Researcher: The site on our target, a DUF192 domain-containing protein from Gammaproteobacteria, is mostly loop, with polar backbone groups lying among aromatic and charged side chains. How does a 63-residue minibinder replace the water around those groups while covering the greasy surfaces beside them?

Target: MTKQLSLLGVLVLFLSSCHINQHRVTINDITFAVELADDDNKRALGLMYRKEMADDDGMLFIFPDSQMRAFWMKNTLIPLDILYFDANKKIVSISENTPPCKNTSSRCPNYPSLKPTKYVLEINAGLSEKYGFKAGDEMIINLK

Starting binder: EESAELAALRERLRREYPDGIVYVDDDGRPLPPSAEPRNGQPYVPIDKLTPEQLEQVMALLEQ

The two are predicted to dock like this:
């Protein structure tokens, strides 16, 4: 009796805590659990040094204003799709399948937004094509 | 006059900035070609540089 209740209670609490404590973004009914990069230090670090990321995970970068912005993959060990969003949370451009760029003596390539950008979503490479994300699609942000 | 001179400067800048963009700081001041941008670094396309930004870039390149 106590053994069964303890196992069920621990499992339920663990699952509930994981769901409640995650920020989420949704594009076209596809939802990602995201870490937030909403200050200079978090944005500078980004996904650097990460050796893997689940296909339903990502990182949401939030900027204080809308500007033409470029991202790079310096010290980023996994390939990414970089989705750029305007202040209305609509995709303005996507840099698909950006390759890793580890510890080079030269400047890593840049990936410009091509339009003013306030939010950026980084997810595993290939998911934008898989889910058909395109310019004009809207992101819904659910902060927890 | 201004267009021709600015166009000539922009053509020279494509050699220094092969990606066709100039990174800027938070005040809109150009950074040199050797600068390593951070994620989300603001930028200005060469064709959109103001005359003031062009002068600032040229001053950086002559140092």
């Amino acid at each position: 009796m106590t053994k069964q209740l303890s196992l069920l209670g621990v499992l339920v609490l663990f699952l509930s805590s994981c769901h409640i404590n995650q920020h989420r973004v949704t594009i076209n009914d596809i939802t990602f659990a995201v870490e937030l990069a909403d200050d200079d230090n978090k944005r500078a670090l980004g996904l650097m040094y990460r050796k893997e990321m689940a296909d339903d995970d990502g990182m949401l970068f939030i900027f204080p204003d809308s500007q033409m912005r470029a991202f790079w993959m310096k010290n980023t060990l996994i390939p990414l799709d970089i989705l750029y969003f305007d202040a209305n949370k609509k995709i303005v451009s996507i840099s698909e399948n950006t390759p890793p760029c580890k510890n080079t003596s030269s400047r890593c390539p840049n990936y410009p937004s091509l339009k003013p950008t306030k939010y950026v979503l980084e997810i595993n490479a290939g998911l934008s094509e898989k889910y058909g994300f395109k310019a004009g699609d809207e992101m819904i942000i659910n902060l927890k | 006059e201004e267009s021709a001179e600015l166009a000539a400067l922009r053509e020279r800048l494509r050699r220094e900035y092969p990606d066709g963009i100039v990174y800027v700081d938070d005040d809109g001041r150009p950074l040199p070609p050797s600068a390593e941008p951070r994620n989300g670094q603001p930028y200005v396309p060469i064709d959109k540089l103001t005359p003031e930004q062009l002068e600032q870039v040229m001053a950086l390149l002559e140092q």

Modeller: Every structure and outcome here is a computed prediction, not an assay result. At the start, binder G40, Q41 and Y43 make backbone hydrogen bonds along target M68 to A70. Binder N39 lies against target F71, binder E36 pairs with target K74, and binder D19 and Y23 hydrogen-bond to target N110.

Researcher: R38->N in the binder: keep or toss, binding-wise?

Modeller: Keep; predicted binding improves. In this loop, arginine grazes target A70 and W72, while asparagine grazes A44 and A70. Binder Y23 also stops resting on target N110. These contacts don't explain the gain. The mutant becomes the template, the best design so far, on which further mutations are made.

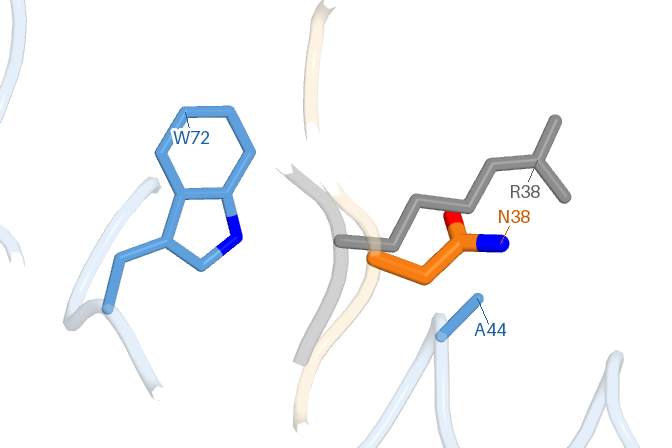
R38->N near target A44 and W72, with the old side chain gray, the new one orange and target residues blue. Each close-up shows one of several predicted models, with close polar atoms joined by dashes; a bond that most other predictions lack is treated as absent in the text.

Researcher: Would D19->L with Y43->F hurt the binder's grip?

Modeller: Yes, it is expected to weaken, so the template stays. Loop position 19 has no lasting contact in either the template or the mutant. In the second strand, F43 keeps the backbone bond and packing, and adds target A70, but lacks the hydroxyl that bonds to target L114's backbone. That loss is a plausible cause, though the mutations aren't separated.

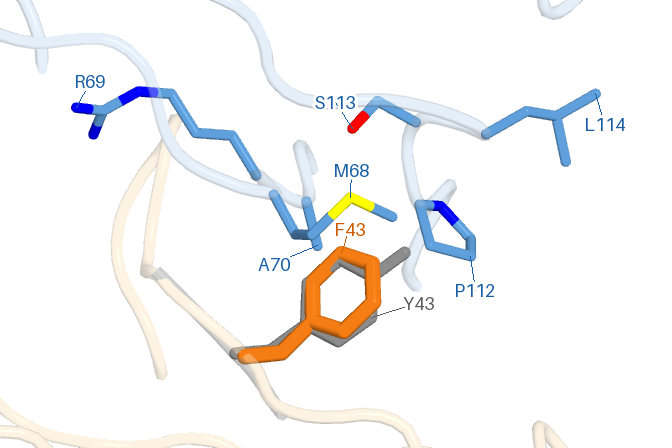
Y43->F beside target M68, R69, P112 and L114.

Researcher: Quick sanity check on N38->M with G40->S: gain, loss, or wash?

Modeller: A large predicted loss, with no reliable placement of the binder. In the template, the backbone of loop residue G40 bonds to target R69 and A70. Glycine allows close approaches and unusual backbone angles, which serine may disrupt, but methionine could share the blame.

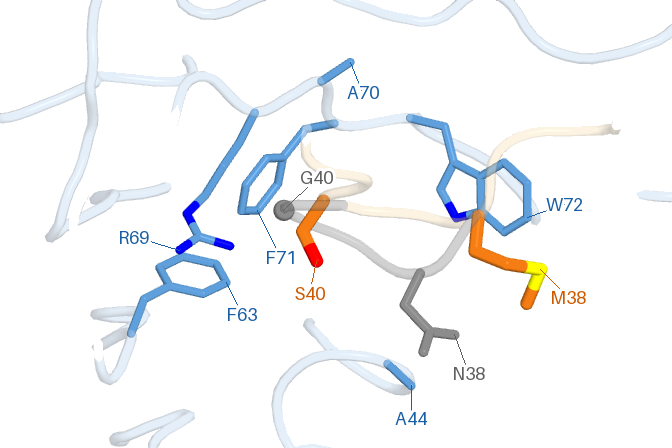
N38->M and G40->S near target A44, R69, A70 and F71.

Researcher: Any binding benefit from N39->S with Y43->F?

Modeller: None; it's a predicted liability. Serine preserves this loop's contact with target F71 and its bond to the W72 backbone, but drops asparagine's bond to target R43's backbone. Phenylalanine again gives up the bond to target L114. Either loss could matter.

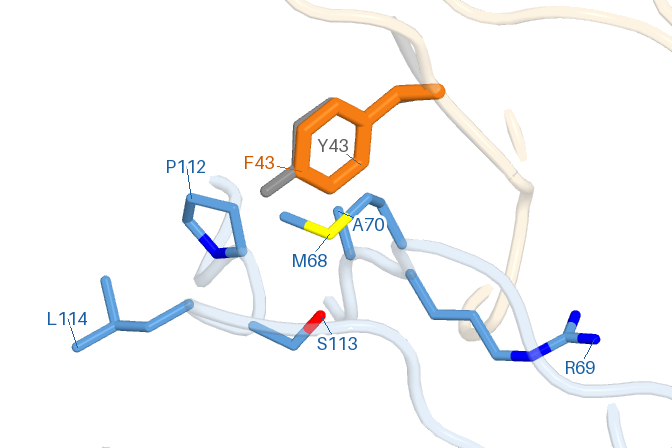
Y43->F with target M68, A70, P112 and L114.

Researcher: N39->D with Y43->F: keep or toss?

Modeller: Toss; modelled binding is far worse, and no trustworthy pose emerges. This differs from the previous mutant only at binder position 39, so aspartate suits it less than serine does. I infer that a charge is costly against target F71 and the nearby backbone, especially on a side chain that cannot donate hydrogen bonds.

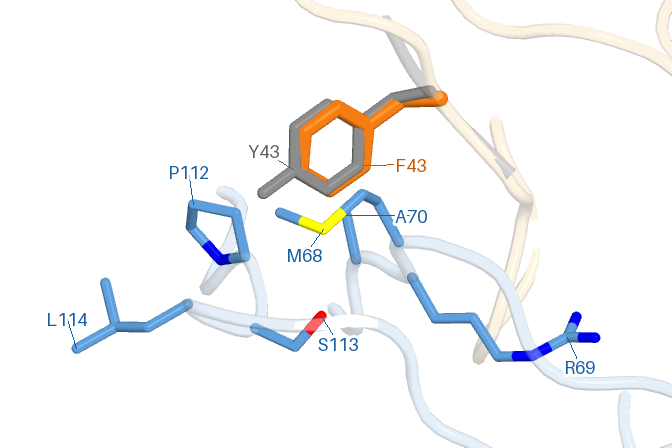
Y43->F alongside target M68 to A70 and P112 to L114.

Researcher: Would P37->A loosen the grip?

Modeller: No, predicted binding holds steady, and the template keeps proline. That loop residue skims target W72 and N110, whereas alanine bonds to W72 through its backbone. Binder N39 loses its own bond to W72 but meets target F61, so the changes may cancel.

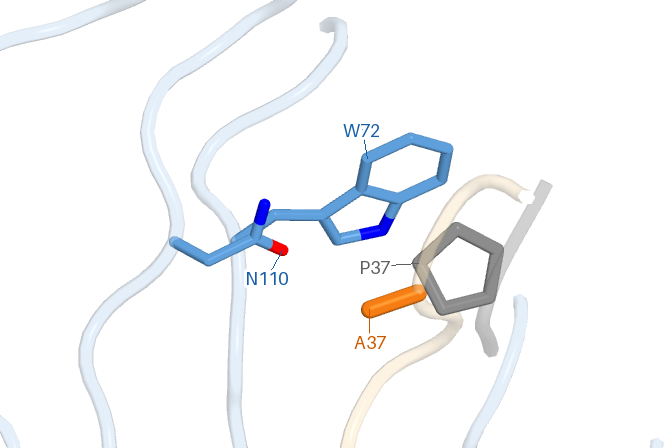
P37->A near target W72 and N110.

Researcher: D19->E with N38->Y: gain, loss, or wash?

Modeller: A computed loss. Neither acid at binder position 19 holds a contact. Tyrosine brushes target A70 but no longer A44, and binder N39 loses its bond to target R43. The bulky ring may unsettle the loop, though its effect isn't isolated.

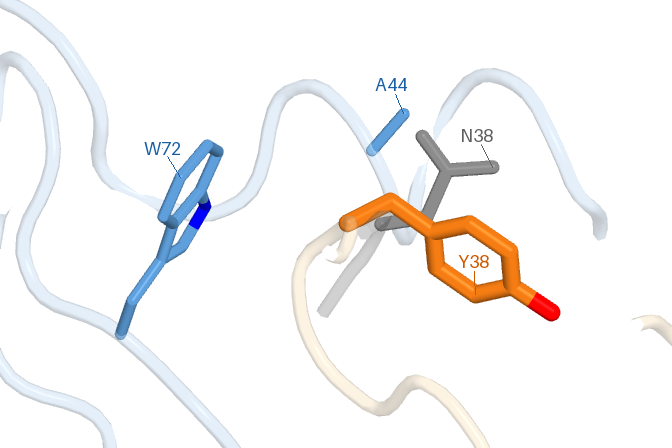
N38->Y near target A44 and W72.

Researcher: Any benefit from Y17->N with S34->D?

Modeller: Yes, a predicted benefit, and both join the template. Neither loop position steadily touches the target before or after. Binder Y23 regains its packing against target N110, but the contacts don't show why, or which mutation helps.

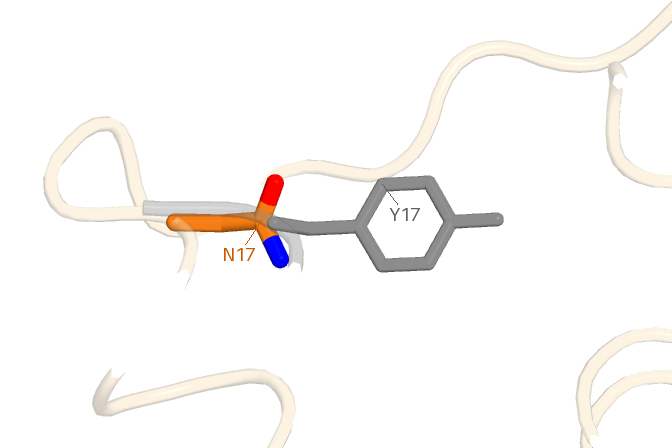
Y17->N, with no target residue close enough to draw.

Researcher: D26->T with E36->V: keep or toss?

Modeller: Toss; predicted binding worsens. Both sit in loops, and position 26 only grazes target Q67 either way. Valine still lies against target W72 but cannot form glutamate's salt bridge with K74, the likelier cost. Binder N39's bond to target R43 also goes.

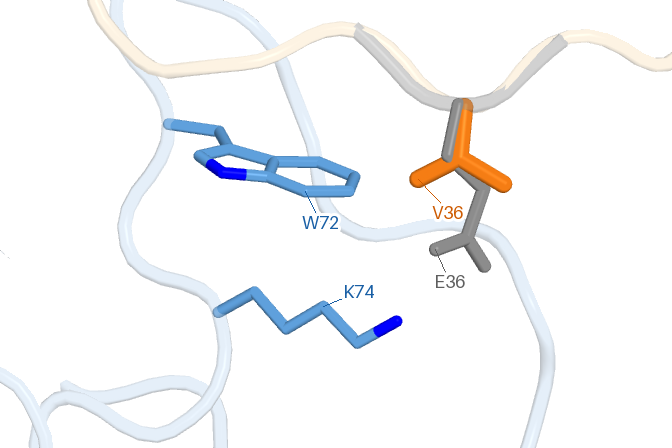
E36->V beside target W72 and K74.

Researcher: Would Y23->T hurt the grip?

Modeller: No, binding is expected to stay about level, so the template is unchanged. In the first strand, tyrosine covers target A70 and N110 and hydrogen-bonds to N110, which threonine scarcely reaches. Binder D19 and I21 now settle against N110, with D19 bonding to its backbone, which may compensate.

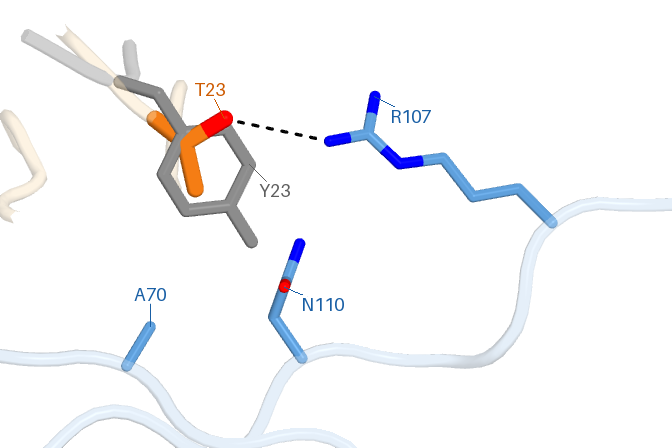
Y23->T near target A70, R107 and N110.

Researcher: Quick check on E36->R with Y43->I: gain, loss, or wash?

Modeller: A predicted loss. Arginine abandons target W72 and K74, perhaps repelled by the lysine. Isoleucine keeps the strand's backbone bond and packing but not the bond to target L114. Elsewhere, binder D19 and N38 gain contact with target N110 and A44 respectively, while binder Y23 loses its N110 packing and N39 its bond to target R43.

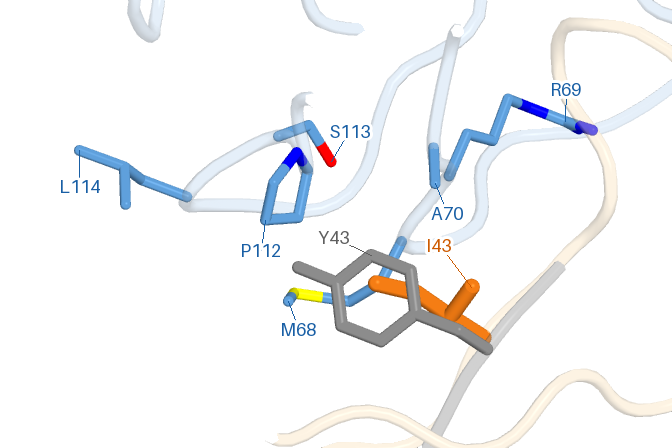
Y43->I beside target M68, R69, P112 and L114.

Researcher: Any benefit from E36->W alone?

Modeller: None; it's a modelled liability. Tryptophan lies against both target W72 and K74, yet the salt bridge disappears, as does binder N39's bond to target R43. Together with the valine and arginine mutants, this suggests that packing cannot replace the negative charge here.

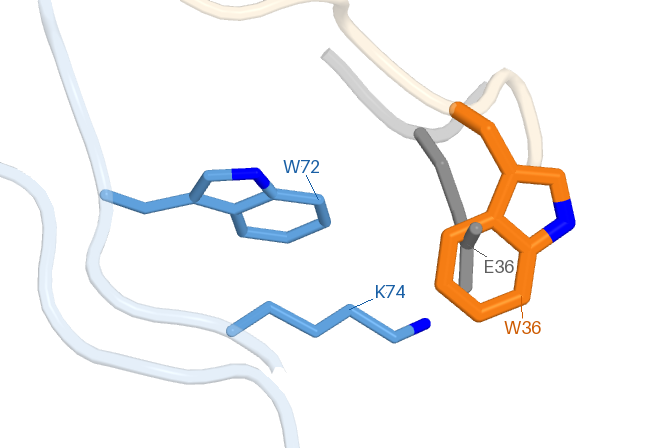
E36->W beside target W72 and K74.

Researcher: Y23->H with K48->Q: keep or toss?

Modeller: Keep; computed binding improves, and both enter the template. Histidine retains the hydrogen bond to target N110 without tyrosine's packing. Binder D19 now rests on N110 and bonds to its backbone, and binder N17 bonds to target R107. Loop position 48 has no stable contact either way. The smaller ring may let neighbours engage, but neither mutation can take sole credit.

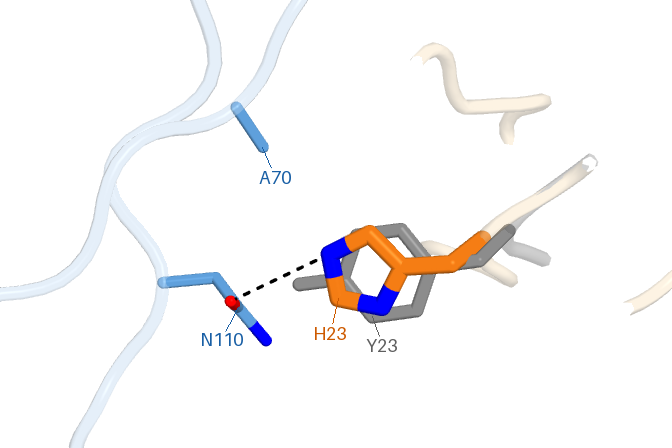
Y23->H near target A70 and N110.

Researcher: Would N38->P weaken the grip?

Modeller: No, predicted binding is about the same, so the template keeps asparagine. Proline sits more fully against target A44, but binder H23 and N39 lose their bonds to target N110 and R43, and binder P37 leaves target W72. It looks like an even trade, and suggests the R43 bond is dispensable.

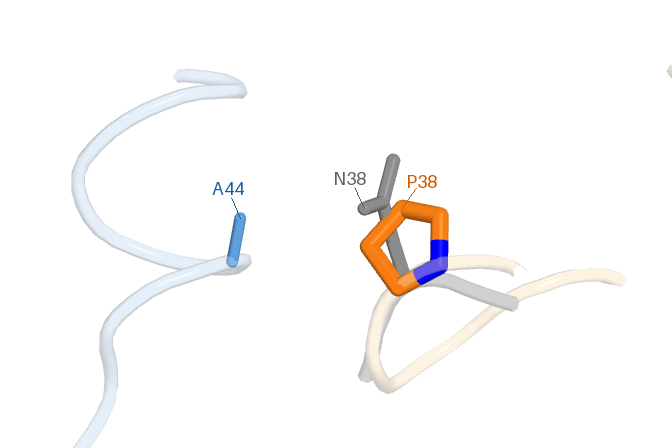
N38->P beside target A44.

Researcher: V22->L, N38->P and N39->T together: gain, loss, or wash?

Modeller: A predicted gain, and this becomes the template. Proline again meets target A44. Threonine gives up target R43 but keeps the F71 contact and the bond to W72's backbone, and adds packing against W72, plausibly through its methyl group. First-strand position 22 has no steady contact before or after. Binder N17 and H23 lose their bonds to the target, and P37 its packing. Since proline alone is neutral, the gain seems to need threonine, leucine or both.

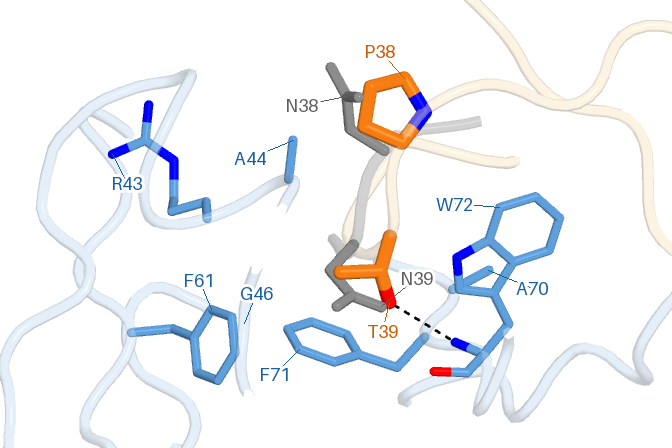
N38->P and N39->T near target R43, A44, F71 and W72.

Researcher: Any benefit from T39->I, G40->S and Y43->H?

Modeller: None; they're a severe predicted liability, with no dependable pose to inspect. Isoleucine removes the hydroxyl beside target W72, serine may crowd the backbone pairing with target A70, and histidine may not reach target L114. Both mutants carrying G40->S fare very badly, but neither isolates it.

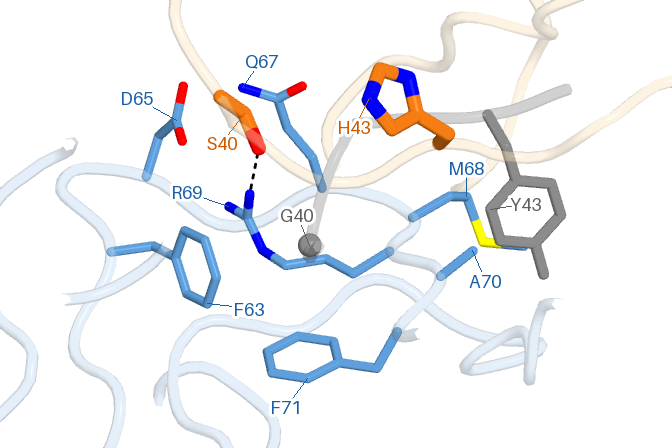
G40->S and Y43->H near target Q67, M68, R69 and A70.

Researcher: Which design comes out best overall?

Modeller: The one carrying Y17->N, V22->L, Y23->H, S34->D, R38->P, N39->T and K48->Q. It is predicted to bind far better than the start, with a confidently modelled interface.

Its sequence: EESAELAALRERLRRENPDGILHVDDDGRPLPPDAEPPTGQPYVPIDQLTPEQLEQVMALLEQ

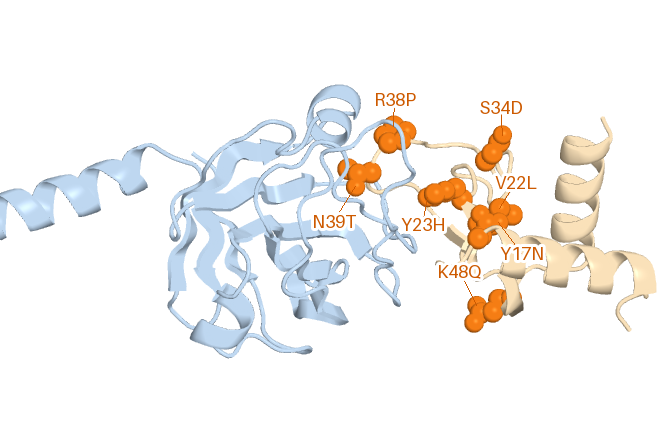
The final complex, with the target pale blue, the binder pale orange and side chains that differ from the start as orange spheres.

Researcher: So what does this target want from a binder?

Modeller: The predictions favor backbone pairing from binder G40, Q41 and Y43 onto target M68 to A70. They favor keeping glycine at 40 and tyrosine at 43, whose ring covers target P112 while its hydroxyl reaches L114, although neither position is ever changed alone. Binder position 39 suits a small, neutral hydrogen-bonding residue, such as threonine, against target F71 and W72. Position 36 suits glutamate, paired with target K74.

The edges look more forgiving. Binder position 38 accepts asparagine or proline by target A44, and position 23 can shrink when binder D19 and I21 cover target N110. The predictions argue against removing the acid at 36 or placing one at 39 and, less certainly, against large residues at 38, serine at 40 or losing the hydroxyl at 43.